# Design review: a nanobody against a Hyphomonadaceae thioesterase family protein

Target, a thioesterase family protein from Hyphomonadaceae: MTTITIPPAFNGPPGSGNGGYSAGLLAAHLDGPHTIRINAPIPLNRPLAMRREDGITTLHDGDAVIMTARPEAPSIAPRPAPSFEAAKDASEHPRPFGAGEQSVCFVCGRNRAEGEGLRIFCGQLDDGETAATVWTPHETFGGEDGLVRPEILWSALDCPGGFSLPDVDRALLGEMNAEILERPPVGEPLIIQAWRTGGKGRKHFAGTALYRPDGTLLAHADTVWFAVDTEQFEANA

Starting nanobody, numbered sequentially along its chain: EVQLVESGGGLVQAGGSLRLSCVASGITFDDSSMAWYRQPPGNERDWVATIDDRFTVYADSVKGRFTVSRDNAKNTLYLQMNSLEPEDTATYYCWDFASMIWGQGTLVTVSS

Structure prediction before any mutation:
Amino acid sequence: MTTITIPPAFNGPPGSGNGGYSAGLLAAHLDGPHTIRINAPIPLNRPLAMRREDGITTLHDGDAVIMTARPEAPSIAPRPAPSFEAAKDASEHPRPFGAGEQSVCFVCGRNRAEGEGLRIFCGQLDDGETAATVWTPHETFGGEDGLVRPEILWSALDCPGGFSLPDVDRALLGEMNAEILERPPVGEPLIIQAWRTGGKGRKHFAGTALYRPDGTLLAHADTVWFAVDTEQFEANA
Amino acid sequence: EVQLVESGGGLVQAGGSLRLSCVASGITFDDSSMAWYRQPPGNERDWVATIDDRFTVYADSVKGRFTVSRDNAKNTLYLQMNSLEPEDTATYYCWDFASMIWGQGTLVTVSS
Repeated sequence: MTTITIPPAFNGPPGSGNGGYSAGLLAAHLDGPHTIRINAPIPLNRPLAMRREDGITTLHDGDAVIMTARPEAPSIAPRPAPSFEAAKDASEHPRPFGAGEQSVCFVCGRNRAEGEGLRIFCGQLDDGETAATVWTPHETFGGEDGLVRPEILWSALDCPGGFSLPDVDRALLGEMNAEILERPPVGEPLIIQAWRTGGKGRKHFAGTALYRPDGTLLAHADTVWFAVDTEQFEANA
Repeated sequence: EVQLVESGGGLVQAGGSLRLSCVASGITFDDSSMAWYRQPPGNERDWVATIDDRFTVYADSVKGRFTVSRDNAKNTLYLQMNSLEPEDTATYYCWDFASMIWGQGTLVTVSS
């Protein structure tokens, strides 16, 4: 029986696994691109059982389904990279998103040490719509080959999608489908860009992408988000 | 503000049936995941069933007896419970992933 355990350090909201990290761990057991849907809060520090049936892979806590993976190519075409200078300028004025200064999210949490959290905070490009930042992956996020681990790349492509949503200060990742074209070495400054592509009901759709400073595309993702009322979410979280 | 309100609980004899409803306000249902949980007296909350636009999945203890469904036009999630057993006695809660909101619960008591 194949199991996946999300260590407590890789959380999204307090007490729950980070969506991108968890989806990235699941994706490592899959062949080809998949859309991974988060069906429930992701338990930390306990084995989640993988089941395969009719081409669908599911991750379970006991009988409860936590995530579902279905074969599907990403649908959002990646955009050309912004210049490194434009992304750097955006990174110096990050917009508010998530729980702000008290956030402990593995990816965008301000209350995480460098090398412990990714500390990815996006600002806006000059178009006032596109989110961007620069990110230098810390050595702690590399594999034995010195390249950023695949689940860390999935993580880096998660929260920037939320930063791209207009007038949304808090959102939950609902689905993700990432494609990694090339794993970069740790310690290399990189560009992250995210852009909203649409919405339907409670859903917001966004593309995210990761580039070398010269604009070479390294990875990209489709992300689906649910905007939440910050006050109600904090009262019930 | 999103609210979920369960109803349809009550006292039923073993072997009987009940249909629970969970009505949402402040949102319109979509294809996101929703679930039923239950909390037996003096015990932890246990997962019962999950529904999204692609599938339904059930706890082994209820499979074949319970059916989850939803009617997006009525903003209502349902749980049809058949062949009820005393072990099904619990407060039943609905849960919506997109908002992370729980309902207040509805009590089901199954007498032997």

All structures and outcomes here were predicted computationally, and none was tested by experiment.

## 1. Candidate p.Asp52Phe, p.Ala98Leu

Following p.Asp52Phe and p.Ala98Leu, the predicted complex was far less stable than with the starting design. Binder Asp52 in CDR2 had formed a salt bridge with target Arg37 and a hydrogen bond to Asn39, while Ala98 in CDR3 had rested against target Phe226. The candidate could not be placed reliably, so lost polar pairing and crowding were only possible explanations. Neither change was kept.

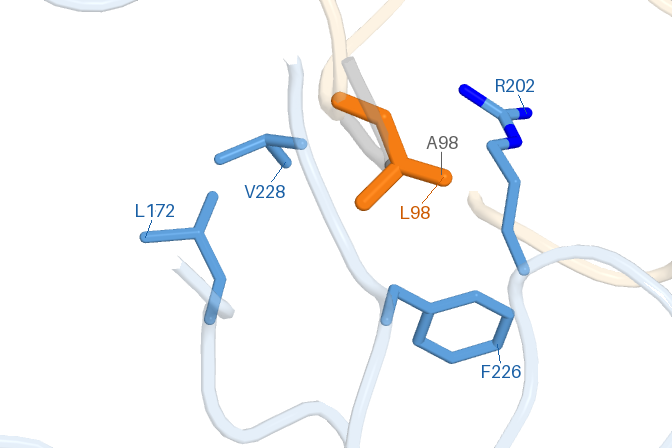
Binder p.Ala98Leu near target Leu172, Arg202, Phe226 and Val228, with the old side chain gray, the new one orange and target residues blue. Each close-up shows one of several predicted models, with close polar atoms joined by dashes; a bond that most other predictions lack is treated as absent in the text.

## 2. Candidate p.Met100Leu

As a result of p.Met100Leu, predicted affinity increased. Methionine at this CDR3 position had touched target Pro41, Leu172 and Phe233; leucine kept Leu172 and Phe233. Elsewhere, binder Val2 and Thr50 lost contact with target Gln232 and Val65, respectively. The contacts did not explain the gain, although a less flexible side chain may have cost less to immobilize. This became the working design.

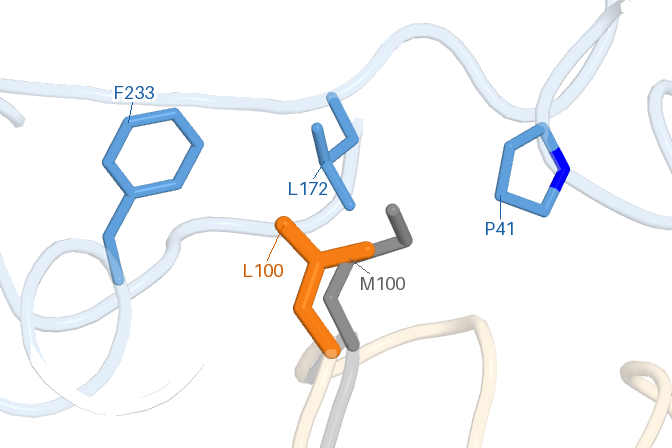
Binder p.Met100Leu beside target Pro41, Leu172 and Phe233.

## 3. Candidate p.Phe97Tyr

Against the target, the p.Phe97Tyr variant was predicted to perform better than the working design. The CDR3 ring still lay along target Ile38, Asn39, Ala40 and Pro41, but now also reached Leu172 and hydrogen-bonded to the Leu173 backbone. The added hydroxyl probably supplied a polar anchor without sacrificing aromatic packing. The change was carried forward.

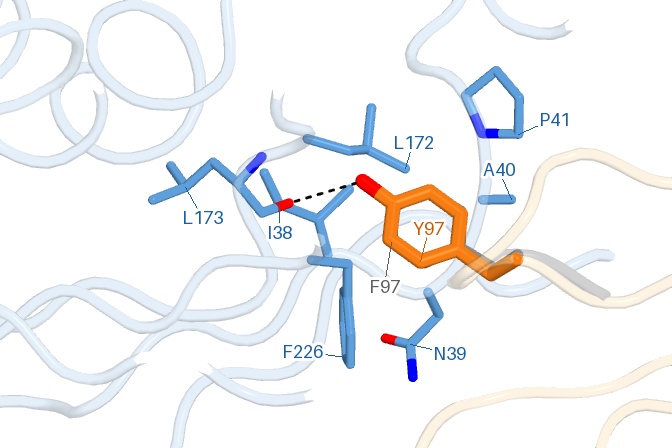
Binder p.Phe97Tyr among target Ile38 to Pro41, Leu172, Leu173 and Phe226.

## 4. Candidate p.Phe55Glu, p.Val57Leu

For p.Phe55Glu with p.Val57Leu, the computed binding verdict was favorable. In CDR2, Phe55 had packed against target Val65 and Thr68, whereas glutamate formed a salt bridge with target Arg70. Leu57 preserved valine's contact with target Val65. Nearby, binder Arg54 switched its salt bridge from target Glu175 to Glu72. Better charge matching around Arg70 may have helped, but neither change was tested alone. Both entered the working design.

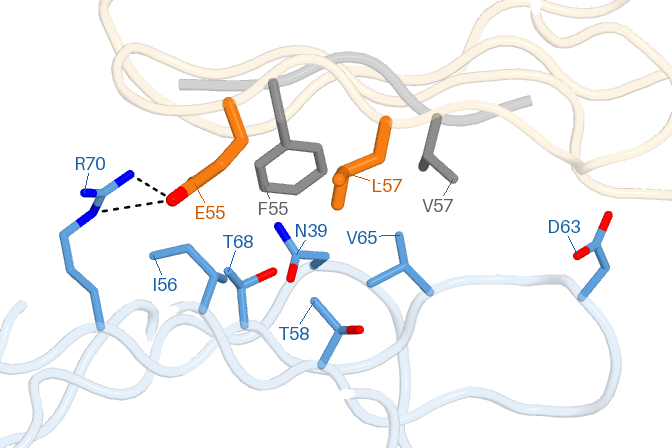
Binder p.Phe55Glu and p.Val57Leu facing target Val65, Thr68 and Arg70.

## 5. Candidate p.Glu55Arg, p.Asp96Thr

Following p.Glu55Arg and p.Asp96Thr, the modelled complex was much less stable. Arg55 gave up the salt bridge to target Arg70 and only grazed target Ile56 and Thr68. In CDR3, Thr96 lost aspartate's bridge to target Arg202 and found no lasting partner. Placing a positive charge near Arg70 was a plausible cause, though the paired changes left that unproven. Both were dropped.

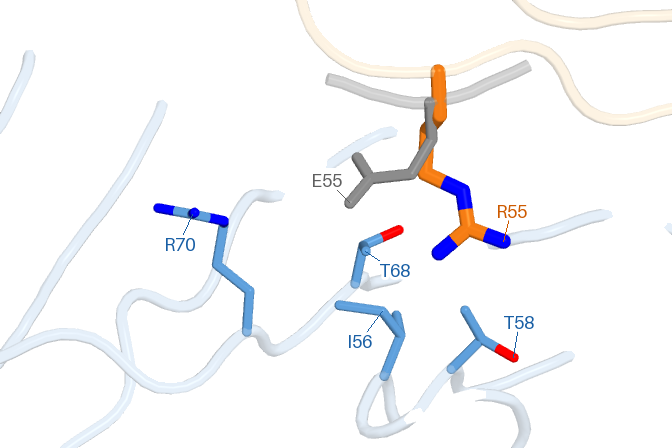
Binder p.Glu55Arg near target Ile56, Thr58, Thr68 and Arg70.

## 6. Candidate p.Thr50Val, p.Arg54Tyr

As a result of p.Thr50Val and p.Arg54Tyr, both in CDR2, expected affinity decreased. Val50 lost threonine's contact with target Val65. Tyr54 packed against target Arg37 and Arg70 and hydrogen-bonded to the latter, removing a positive charge from their vicinity. However, the salt bridges from binder Arg54 to target Glu72 and from binder Glu55 to target Arg70 disappeared, perhaps outweighing that relief. The working design stood.

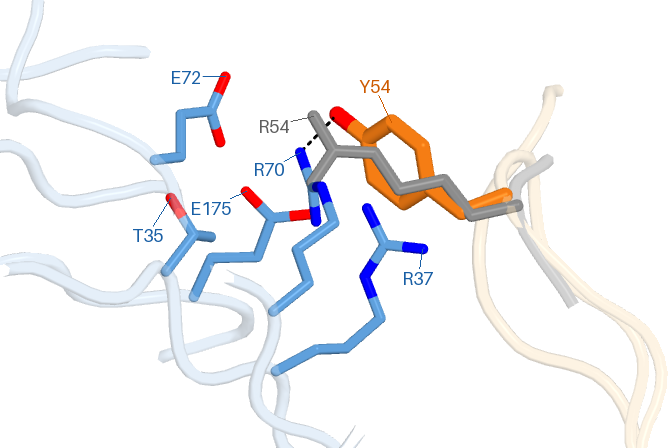
Binder p.Arg54Tyr with target Arg37, Arg70, Glu72 and Glu175.

## 7. Candidate p.Arg54Gln, p.Leu57Asp, p.Ala98Gly

Against the target, the variant carrying p.Arg54Gln, p.Leu57Asp and p.Ala98Gly performed far worse in prediction than the working design. The original side chains had engaged target Glu72, Val65 and Phe226, respectively, and no dependable binding arrangement emerged without them. A carboxylate beside hydrophobic Val65 could have been costly, as could a looser CDR3 or the missing salt bridge. None of the changes was retained.

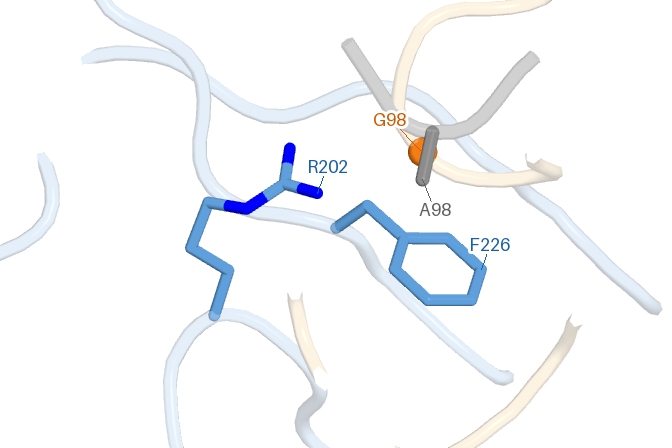
Binder p.Ala98Gly beside target Arg202 and Phe226.

## 8. Candidate p.Arg54Ser, p.Glu55Pro, p.Asp96Ser

For p.Arg54Ser, p.Glu55Pro and p.Asp96Ser, the predicted binding verdict was strongly unfavorable. Their respective salt bridges to target Glu72, Arg70 and Arg202 vanished. Ser54 merely brushed target Arg37 and Arg70, while Pro55 and Ser96 made no persistent contact. Proline may also have strained CDR2, but no single cause could be separated out. The candidate was set aside.

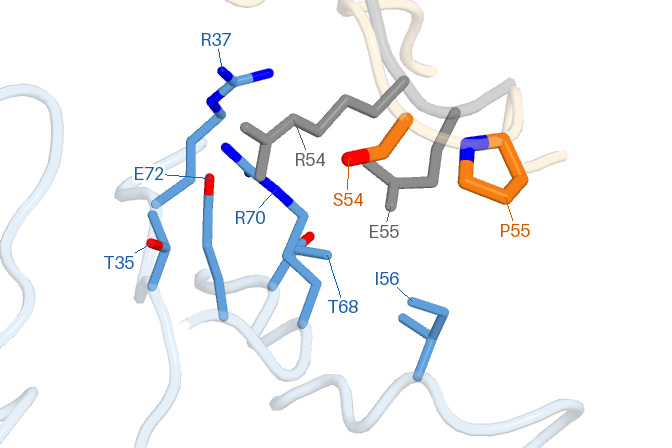
Binder p.Arg54Ser and p.Glu55Pro opposite target Arg37, Thr68, Arg70 and Glu72.

## 9. Candidate p.Tyr97Leu

Following p.Tyr97Leu, the complex was predicted to be far less stable. Leucine still touched target Asn39 and Ala40, but lost tyrosine's packing against Ile38 and Phe226 and its hydrogen bond to the Leu173 backbone. This isolated change suggested that hydrophobicity was insufficient here, and that the site rewarded the ring's reach and polar tip. Tyr97 stayed.

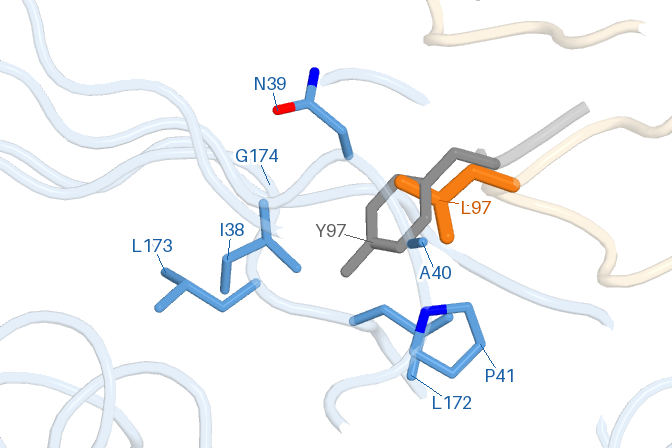
Binder p.Tyr97Leu among target Ile38, Asn39, Ala40 and Leu173.

## 10. Candidate p.Leu57Tyr, p.Asp96Gln, p.Ile101Val

With p.Leu57Tyr, p.Asp96Gln and p.Ile101Val, computed affinity roughly held. Tyr57 extended the packing from target Val65 to Thr58 and Thr68, and Val101 in CDR3 kept isoleucine's contact with target Gln232. Gln96 lost the bridge to target Arg202, which also parted from binder Asp30 and Ser32. Either broader packing offset these losses or the Arg202 network contributed little. The changes were not adopted.

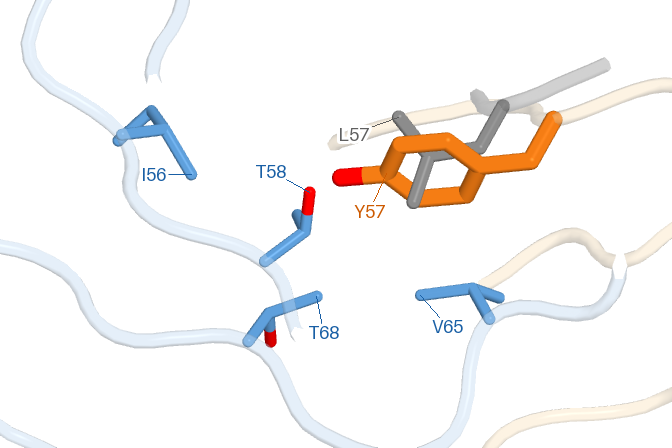
Binder p.Leu57Tyr near target Ile56, Thr58, Val65 and Thr68.

## 11. Candidate p.Thr28Gln

Against the target, the p.Thr28Gln variant was predicted to perform on par with the working design. Both threonine and glutamine at this CDR1 position only skimmed target Arg202, so the longer side chain apparently had little to gain or disturb. Thr28 remained.

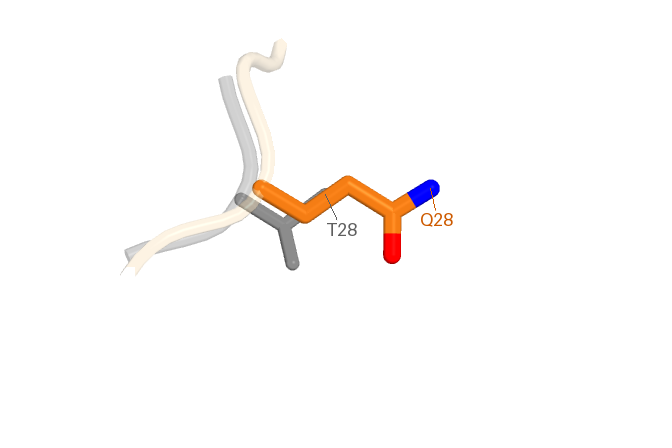
Binder p.Thr28Gln, with no target residue near enough to be drawn.

## 12. Candidate p.Ile27Val, p.Asp53Ser, p.Ala59Asp

For p.Ile27Val, p.Asp53Ser and p.Ala59Asp, the modelled binding verdict was neutral. Val27 in CDR1 maintained the packing against target Arg202. In CDR2, Ser53 lost the salt bridge to target Arg37, and Asp59 brought a like charge near target Asp63, which alanine had scarcely touched. New contacts from binder Asp30 to target Phe226 and binder Thr50 to target Asn39 may have compensated. The working design was unchanged.

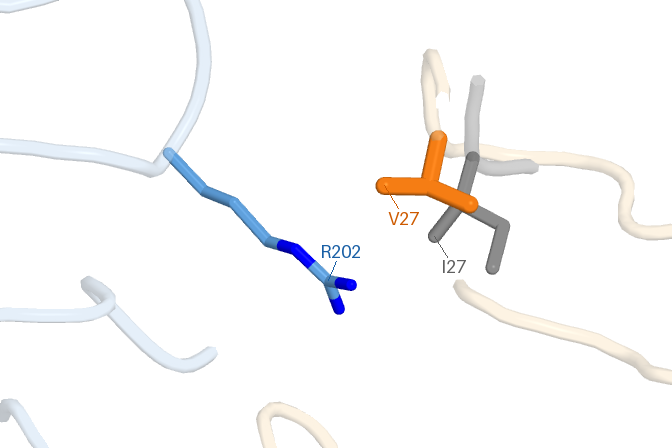
Binder p.Ile27Val next to target Arg202.

## 13. Candidate p.Ser32Tyr, p.Arg54Ser, p.Tyr97Arg

Following p.Ser32Tyr, p.Arg54Ser and p.Tyr97Arg, the computed stability of the complex fell sharply. In CDR1, Tyr32 traded serine's hydrogen bond to target Arg202 for bonds to the Ile38 and Gly174 backbones. Ser54 lost the bridge to target Glu72, and Arg97 kept the bond to target Leu173 but no longer met Phe226. The contacts alone did not explain so large a drop; burying a charge at position 97 was one possible cost. Nothing was carried forward.

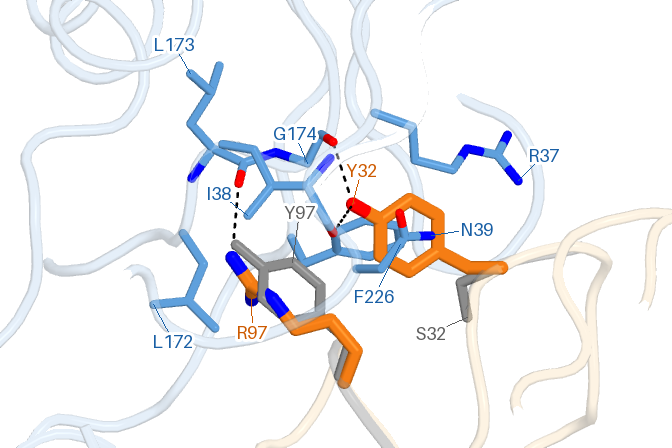
Binder p.Tyr97Arg and p.Ser32Tyr around target Arg37, Ile38, Leu173, Gly174 and Phe226.

## 14. Candidate p.Ala98Pro

After p.Ala98Pro, predicted affinity held about level. Proline kept alanine's contact with target Phe226 and added Arg202, but neighboring binder Tyr97 and Leu100 lost their packing against target Phe226 and Leu172, respectively. CDR3 seemed to accommodate this compact residue by redistributing contacts without net benefit. Ala98 was retained.

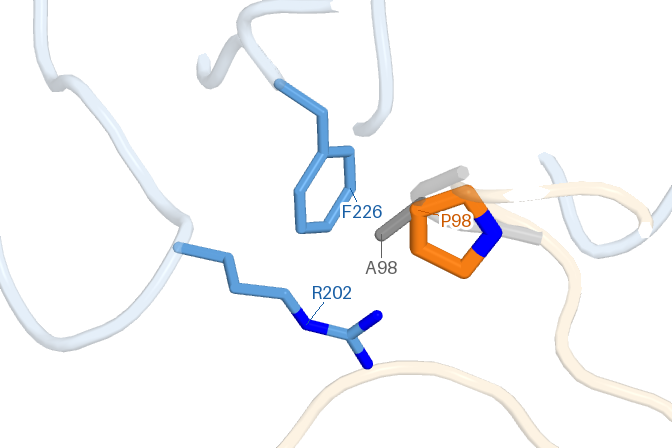
Binder p.Ala98Pro alongside target Arg202 and Phe226.

## 15. Candidate p.Leu57Trp, p.Asp96Val, p.Leu100Gln

Against the target, the variant combining p.Leu57Trp, p.Asp96Val and p.Leu100Gln was predicted to outperform the working design. Trp57 covered target Thr68 as well as Val65, and Gln100 preserved leucine's packing against target Leu172 and Phe233. Val96 had no stable partner, and target Arg202 lost its links to binder positions 27, 30, 32 and 96. Meanwhile, binder Asp31 regained a salt bridge to target Lys203, and binder Asp52 and Val2 regained hydrogen bonds to target Asn39 and Gln232. These and the broader ring may have driven the gain, though no change could be credited individually. All were kept.

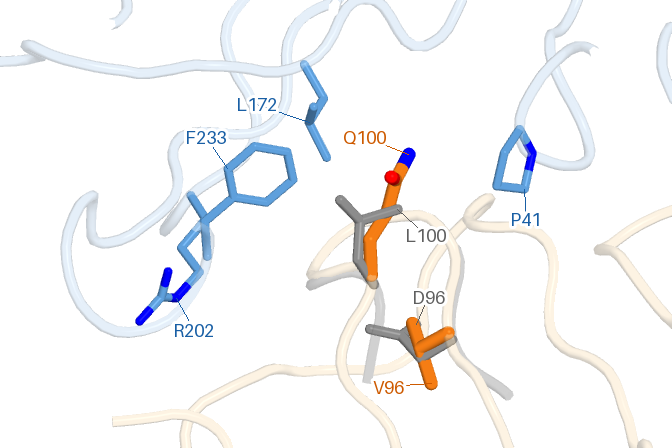
Binder p.Leu100Gln and p.Asp96Val near target Pro41, Leu172, Arg202 and Phe233.

## The resulting design

Candidate 15 was the best overall and was predicted to bind far better than the starting nanobody, from which it differed by p.Phe55Glu, p.Val57Trp, p.Asp96Val, p.Phe97Tyr and p.Met100Gln.

Final sequence: EVQLVESGGGLVQAGGSLRLSCVASGITFDDSSMAWYRQPPGNERDWVATIDDRETWYADSVKGRFTVSRDNAKNTLYLQMNSLEPEDTATYYCWVYASQIWGQGTLVTVSS

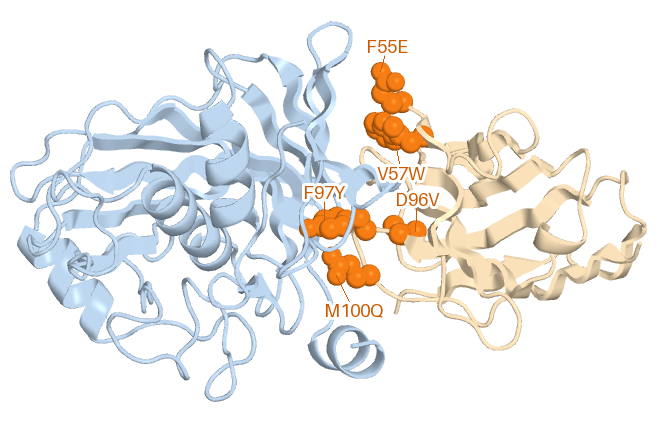
The whole final complex, with the target pale blue, the binder pale orange and side chains differing from the start as orange spheres.

## What the predictions favored

The clearest preference was for tyrosine at binder position 97, packed along target Ile38 to Ala40 and bonded to the Leu173 backbone. Beside it, position 98 accepted compact alanine or proline against target Phe226. Position 100 faced target Leu172 and Phe233, where leucine beat methionine and glutamine succeeded alongside other changes. Binder Trp95, on target Ala40 and Pro41, was never varied.

In CDR2, the predictions favored a hydrophobic or aromatic residue at 57 over target Val65, Asp52 against target Arg37 and Asn39, and Arg54 with Glu55 near target Arg70. Every candidate replacing one of those charged binder residues fared worse, but none did so in isolation, and the salt bridges of Arg54 and Glu55 were absent from the final model.

The Asp96 bridge to target Arg202 appeared dispensable, and binder positions 27, 28, 53 and 59 tolerated the changes tried. The predictions argued most directly against leucine at 97. More tentatively, from combined changes, they disfavored arginine at 55 or 97, proline at 55, aspartate at 57, and leucine or glycine at 98.